# Fitting a minibinder to a Phytophthora RNase III domain

A binder at this site had to meet two kinds of chemistry at once. The target, an RNase III domain-containing protein from Phytophthora, offered helices lined with greasy side chains beside a loop where acidic residues surrounded a tryptophan. The problem was to cover the nonpolar surface without cutting charges off from water or a partner.

The target sequence, possibly one domain of the protein: MASAKPTYVKGRVTISAGALESLIGAIYLDQGMETAMKFVTTHILPRAVEYATRDVIWEPIVELQNLLQGHYYGQPVYKYIPAPLNASKYTVELYVKGRPILKVSADSYKLARGRAAEAAYWHFEKLLGPAS

The starting minibinder, 80 residues long: SAEVRFIKGLIRVVYESDDEMEQLLTIRLIKAQVAQTPLSARDIRRLIRYVNRPADPNGPYNEDVRKVAREVIEILRAKQ

The two are predicted to dock like this:
Amino acid sequence: MASAKPTYVKGRVTISAGALESLIGAIYLDQGMETAMKFVTTHILPRAVEYATRDVIWEPIVELQNLLQGHYYGQPVYKYIPAPLNASKYTVELYVKGRPILKVSADSYKLARGRAAEAAYWHFEKLLGPAS
Amino acid sequence: SAEVRFIKGLIRVVYESDDEMEQLLTIRLIKAQVAQTPLSARDIRRLIRYVNRPADPNGPYNEDVRKVAREVIEILRAKQ
Repeated sequence: MASAKPTYVKGRVTISAGALESLIGAIYLDQGMETAMKFVTTHILPRAVEYATRDVIWEPIVELQNLLQGHYYGQPVYKYIPAPLNASKYTVELYVKGRPILKVSADSYKLARGRAAEAAYWHFEKLLGPAS
Repeated sequence: SAEVRFIKGLIRVVYESDDEMEQLLTIRLIKAQVAQTPLSARDIRRLIRYVNRPADPNGPYNEDVRKVAREVIEILRAKQ
């Protein structure tokens, strides 16, 4: 039985032996081979594969900016609505061309901003067409 | 392509991570994957935009991560 170069396979995702060897080489210099491989295969690869298998907008802030820029429709601007101390919800309002588009509340400003950008992406994608 | 989706998944790990070592290891994996993956011009432009965030000199990532992110961008530009 011939031994092939090591690969990582999960579902329909395969990572080339070359990519793993390059990462292992860099990590081996800093972290030791066994420790680096265990960390990557345990903590990084499963999450990256899960993100890769979802057909959703991964980087909604970036994707919205790309969509609007490609249609010459301005830039998104996020307003972080002040919240009282110990607030359980944080609100972000999204503006395009100086007009309020939508307002989202979530458990953090980061989450609210991402959700606002994603909702706005679908709104403008319907209005303007897909990103160029 | 599955390879491009995987690279985007790795970028999401960098965006979501609060662990500097995880960020660094992940951006290094992105570098290796980009170097070995054939990419369309459209995918190259999109990936550069995504990697600009960890490369941002004023961003929240440490200098080790920023340096590797800049190297990823240079590899991507060389493929154009």

All structures and binding effects described here were computed, not measured. A script made each candidate by mutating the baseline, the best design up to that point.

## Helices 1 and 2 against the target

The first candidate had aspartate in place of Arg12, a residue of binder helix 1 that lay against the target's Tyr51 and Trp58. The result was a looser predicted binder than the baseline, with no reliable bound structure. Aspartate probably lacked the reach to cover those rings, and its charge may have suited the acidic loop poorly.

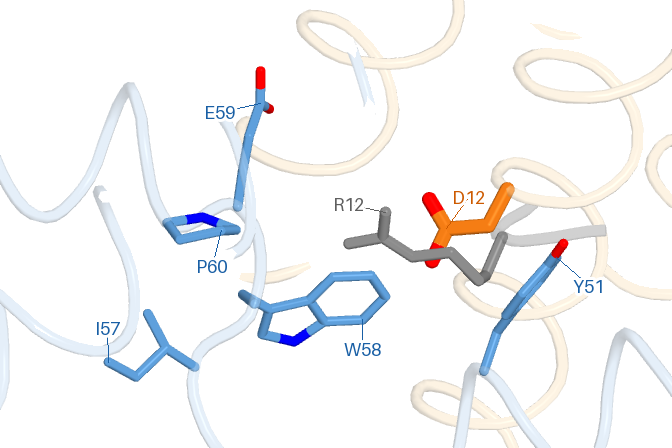
Aspartate (orange) in place of binder Arg12 (gray), with target residues including Tyr51 and Trp58 in blue. Only one of the repeated predictions is pictured each time, with dashes for its possible hydrogen bonds; some don't hold up in repeat predictions, and the text doesn't count them.

Next came arginine in place of binder Tyr15, which rested on the target's Glu59. Under this mutation, the modelled interface became weaker. The binder could not be placed with confidence, leaving the cause unclear, but a positive charge near glutamate was apparently not enough.

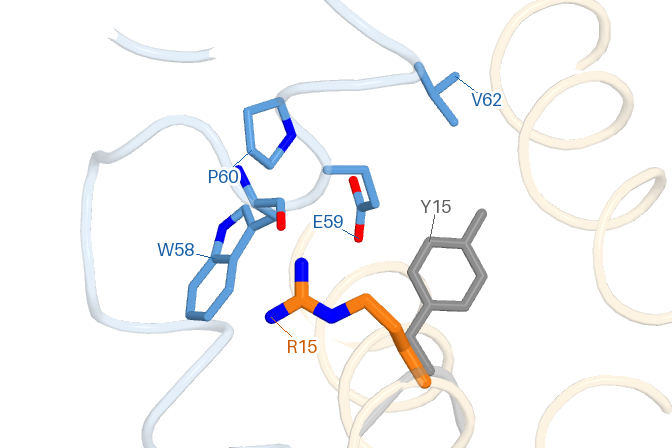
Arginine in place of binder Tyr15, overlaid on the earlier pose near target Trp58, Glu59 and Pro60.

Tyrosine in place of binder Val13 enlarged a side chain nestled against the target's Arg47, Ala48 and Tyr51. Predicted affinity stood below that of the baseline. No dependable pose emerged, perhaps because the ring needed more room than the facing helices allowed.

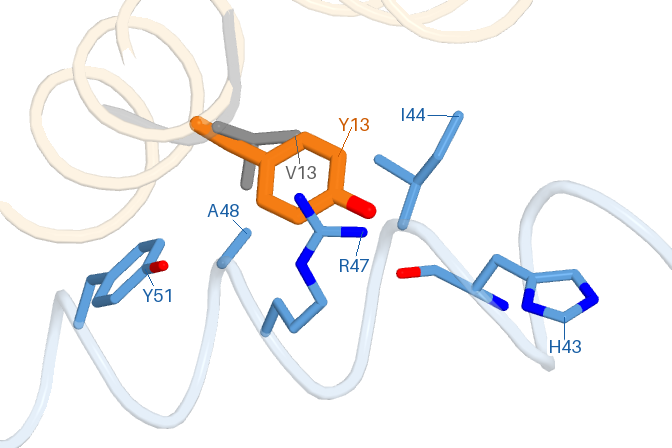
Tyrosine in place of binder Val13, overlaid on the earlier pose near target Arg47, Ala48 and Tyr51.

On binder helix 2, tyrosine in place of Leu29 altered a contact with the target's Leu23. Computed binding went down, and the binder's placement was uncertain. A rigid ring with a polar tip may have been hard to bury in this aliphatic patch.

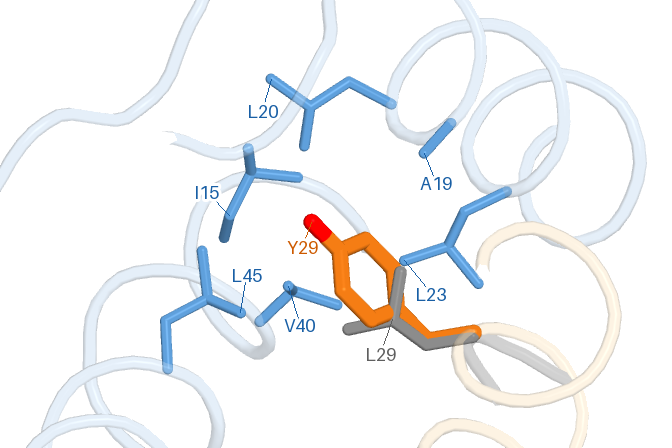
Tyrosine in place of binder Leu29, overlaid on the earlier pose near target Leu20, Leu23 and Val40.

Back on helix 1, tryptophan was evaluated in place of binder Arg5, which touched the target's Ala52. This candidate was predicted to bind more loosely than the baseline. It gave no trustworthy complex, and one guess is that the broad indole could not adapt as flexible arginine had.

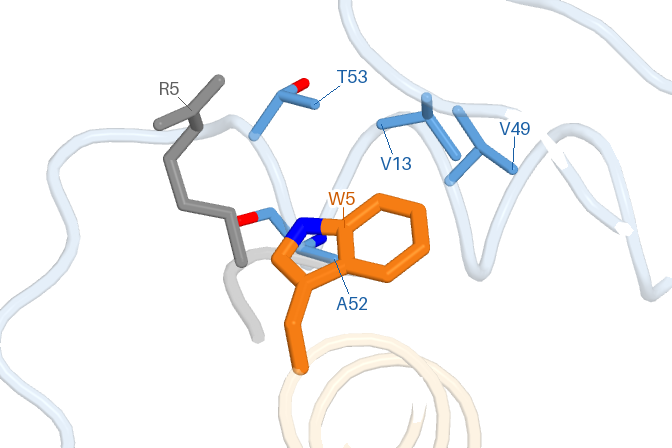
Tryptophan in place of binder Arg5, near target Val49, Ala52 and Thr53.

Aspartate in place of binder Glu22 shortened a helix 2 residue that leaned on the target's Phe39 and Ile44 and formed a salt bridge with its Arg47. The predicted interface weakened, with no convincing pose, so the starting design remained the baseline. Since the charge was unchanged, glutamate's extra methylene probably mattered for reaching those partners.

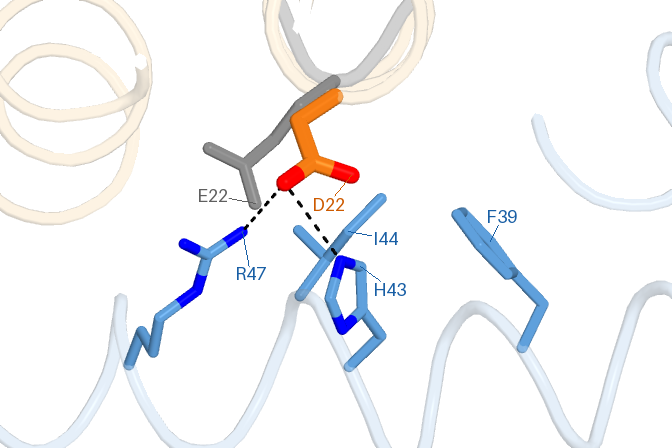
Aspartate in place of binder Glu22, near target Phe39, Ile44 and Arg47.

## On and behind the contact face

Leucine in place of binder Val14 changed a helix 1 position with no consistent target contact. Predicted affinity rose above the baseline's, and the mutation was carried forward.

Leucine made no consistent contact either. Elsewhere, binder Arg5 gained packing and Lys8 a salt bridge with target Asp55, and binder Arg12 reached target Val56. Binder Phe6 and Thr26 lost contact with target Val13 and Ile44, respectively. Leucine favors helices more than valine does, and may have steadied or repositioned helix 1.

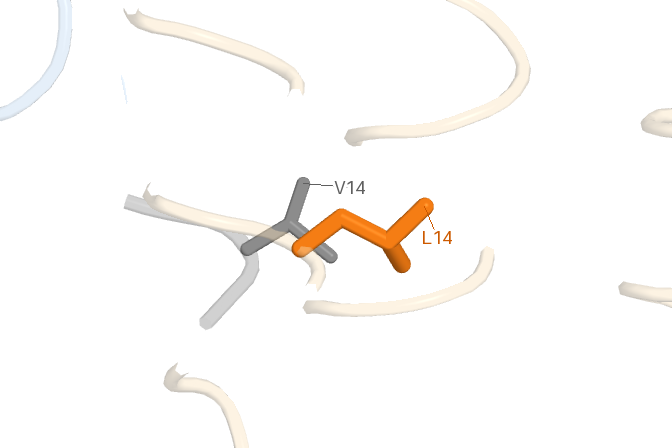
Leucine in place of binder Val14, with no target residue close enough to draw.

Asparagine in place of binder Asp64 removed a charge from helix 4, at a position without lasting target contact. Computed binding stayed put, and the mutation was not kept. Asparagine also stayed clear of the target, which likely explained the indifference.

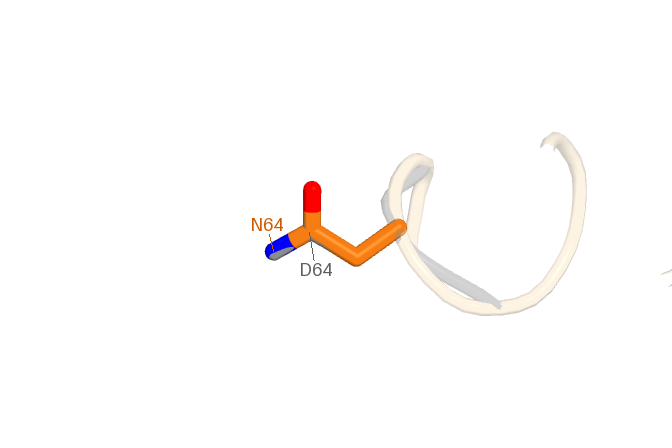
Asparagine in place of binder Asp64, with the old binder overlaid on the new pose and no target residue nearby.

Alanine in place of binder Gly9 added a methyl group where helix 1 grazed the target's Ala48 and Tyr51. The candidate was predicted to bind about as tightly as the baseline and was set aside. Alanine packed against target Ala48, Tyr51 and Ala52, while binder Leu25 gained target Val40. There seemed to be room for a methyl, but little reward for it.

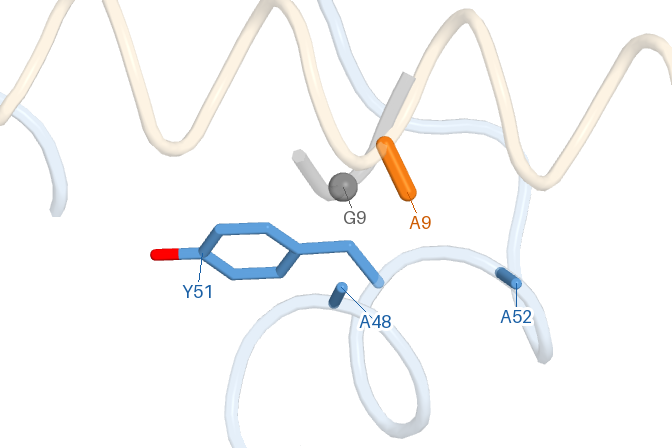
Alanine in place of binder Gly9, facing target Ala48, Tyr51 and Ala52.

Leucine in place of binder Arg28 replaced a helix 2 residue that touched the target's Ile27 and formed a salt bridge with its Asp30. The modelled interface became neither clearly stronger nor weaker, and arginine stayed.

The new leucine met target Leu23 as binder Leu29 lost it. Binder Leu24 and Leu25 gained nonpolar contacts, while Arg5 and Arg12 gave up contacts with the target's loop. The gains and losses may simply have cancelled.

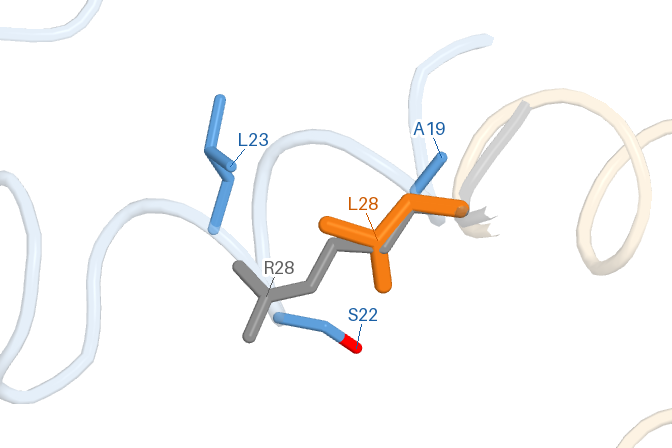
Leucine in place of binder Arg28 near target Ala19, Ser22 and Leu23, with the old binder overlaid on the new pose.

## Around the target's Trp58 loop

On binder helix 3, isoleucine went in place of Tyr50, which lay on the target's Trp58 and Glu59 and hydrogen-bonded to its Glu63. Predicted affinity stood far above that of the baseline, and this candidate took over.

Isoleucine kept both packing contacts but gave up the hydrogen bond. Meanwhile, binder Lys8 gained packing against target Val56 and a hydrogen bond to its backbone. The compact, branched side chain may have let the loop settle more snugly, outweighing a polar contact that had to compete with water.

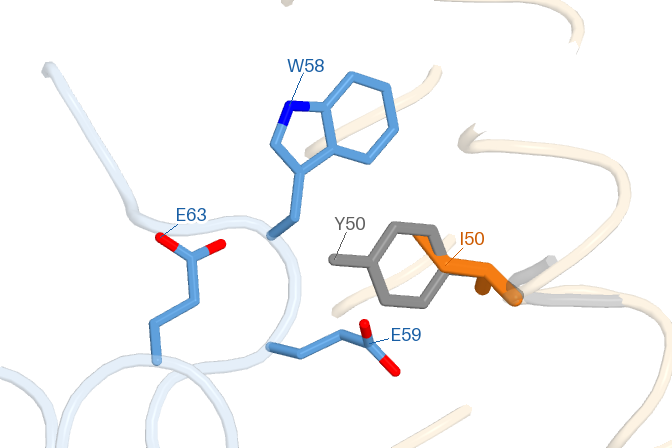
Isoleucine in place of binder Tyr50, beside target Trp58, Glu59 and Glu63.

Methionine in place of the binder's new Ile50 changed the same contact with target Trp58 and Glu59. Computed binding went down sharply, so isoleucine was retained.

Methionine touched only Trp58, and the pose shifted. Despite some new contacts elsewhere, binder Lys8 lost its hold on target Val56, and binder Val4 left target Trp58. Both side chains are hydrophobic, so isoleucine's shape and limited flexibility probably made the difference.

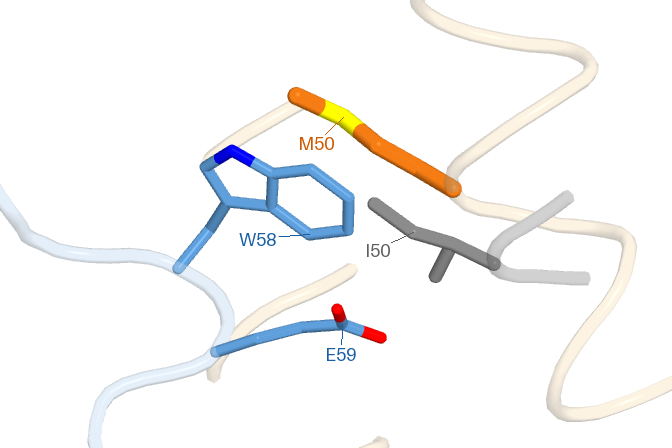
Methionine in place of binder Ile50, beside target Trp58 and Glu59.

Methionine was then evaluated in place of binder Gly9, still in only light contact with the target's Ala48 and Tyr51. It produced a far looser predicted binder and was discarded. No reliable pose was found. A gap that accepted alanine was probably too shallow for a long side chain.

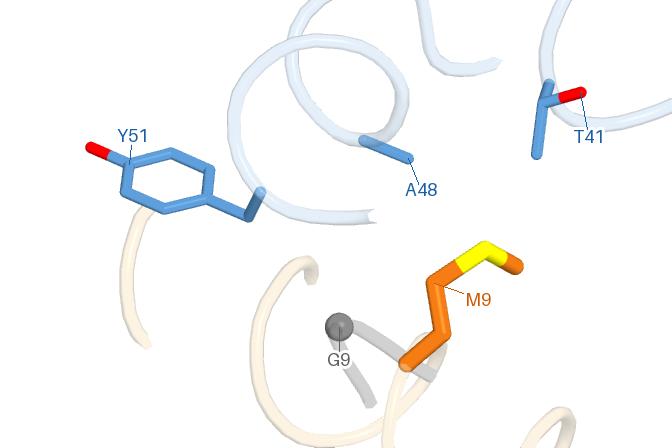
Methionine in place of binder Gly9, with target Thr41, Ala48 and Tyr51.

## The rim and the hydrophobic patch

Isoleucine in place of binder Tyr15 changed a residue that, in this baseline, only brushed the target's Lys110. Under this mutation, the modelled interface became stronger, and the candidate became the baseline.

The binder's Ile15 formed a backbone hydrogen bond with target Lys110. Binder Arg28 gained contact with target Ile27, while binder Ala32 lost target Ala19. Isoleucine's side chain cannot hydrogen-bond, so its effect was probably indirect, perhaps allowing a closer approach than the longer tyrosine or arginine.

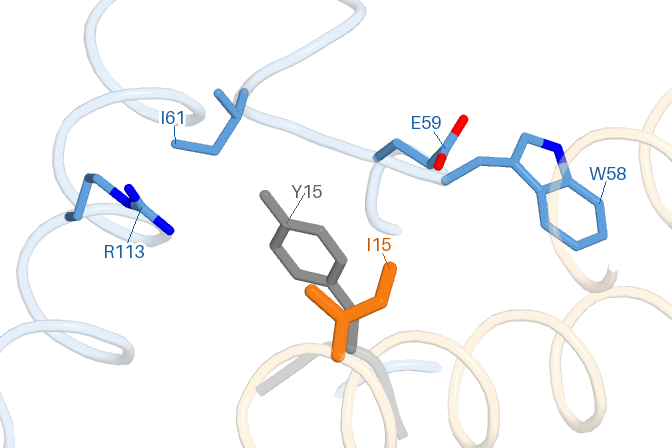
Isoleucine in place of binder Tyr15, with target Trp58, Glu59, Ile61 and Arg113.

Glutamate in place of binder Pro57 altered a loop residue with no stable target contact. Predicted affinity stood about level with the baseline's, and proline stayed. Glutamate found no steady partner, and binder Arg5 and Lys8 lost their contacts with target Asp55, suggesting that those were not essential.

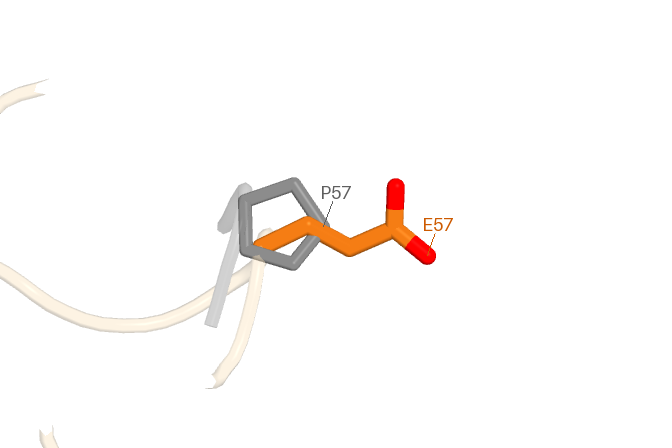
Glutamate in place of binder Pro57, with no target residue close enough to draw.

Isoleucine in place of binder Leu25 moved the branch point of a helix 2 side chain that sat on the target's Ile27, Phe39 and Val40. Computed binding hardly moved, and leucine was kept. Isoleucine held on to target Phe39 and exchanged the other two for Ile44, so this broad patch seemed to accept either shape.

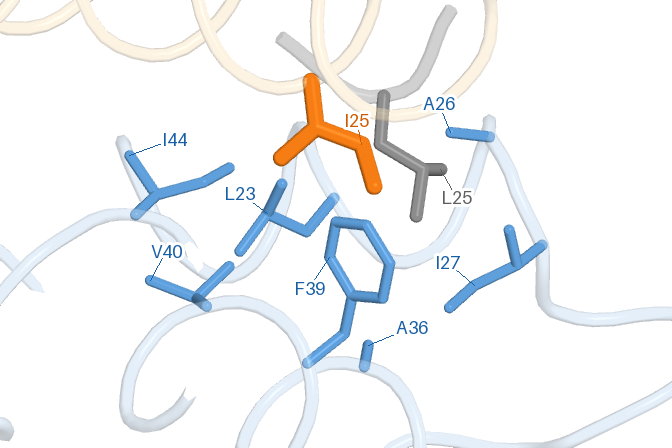
Isoleucine in place of binder Leu25, among target Ile27, Phe39, Val40 and Ile44.

Valine in place of binder Asp18 replaced a loop residue that formed a salt bridge with the target's Lys110. The candidate was predicted to bind about as tightly as the baseline and was not adopted. Valine packed against the same lysine, perhaps compensating for an exposed ion pair of modest value.

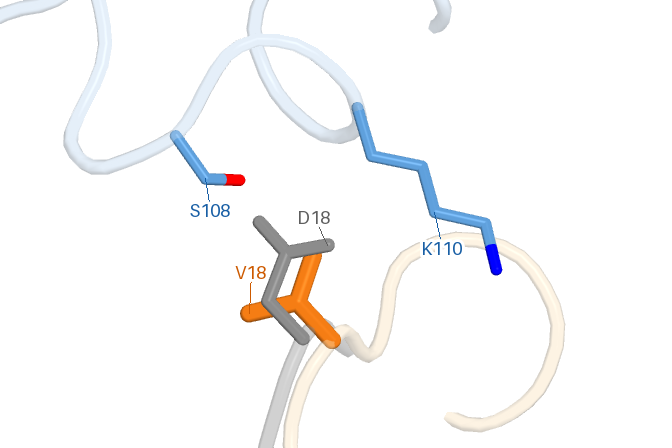
Valine in place of binder Asp18, near target Ser108 and Lys110.

## The interface as a whole

The best design carried leucine in place of Val14 and isoleucine in place of both Tyr15 and Tyr50. It had a confidently modelled interface and far better predicted binding than the start.

Its sequence: SAEVRFIKGLIRVLIESDDEMEQLLTIRLIKAQVAQTPLSARDIRRLIRIVNRPADPNGPYNEDVRKVAREVIEILRAKQ

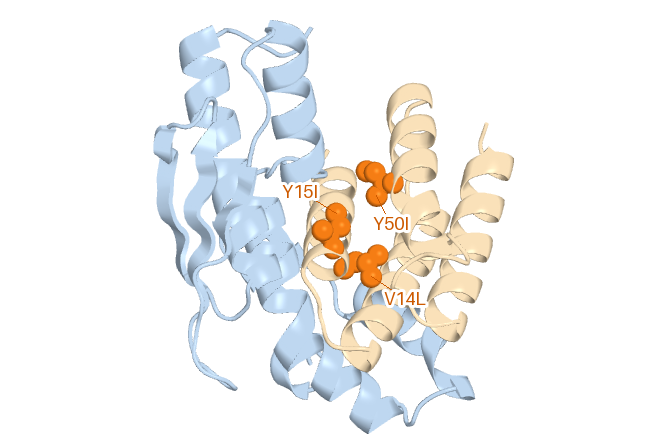
The final complex, with the target pale blue, the binder pale orange and the mutated side chains as orange spheres.

The predictions favored a close fit along binder helix 1, with hydrophobic Phe6, Leu10 and Val13 around the target's Ala48, and glycine or alanine at position 9. Long basic side chains at binder positions 5, 8 and 12 reached the target's loop, and Arg12 also paired with target Glu118. On helix 2, the models favored aliphatic residues at 25 and 29 for the greasy patch, and the full length of glutamate at 22 for target Arg47.

The largest predicted gain came from isoleucine at binder position 50, against target Trp58 and Glu59, with further help from leucine at 14 and isoleucine at 15. The salt bridges from binder positions 18 and 28 appeared replaceable by nonpolar contacts. The predictions argued against methionine at 9 or 50, large aromatic rings at 5, 13 or 29, aspartate at 12 or 22, and arginine at 15.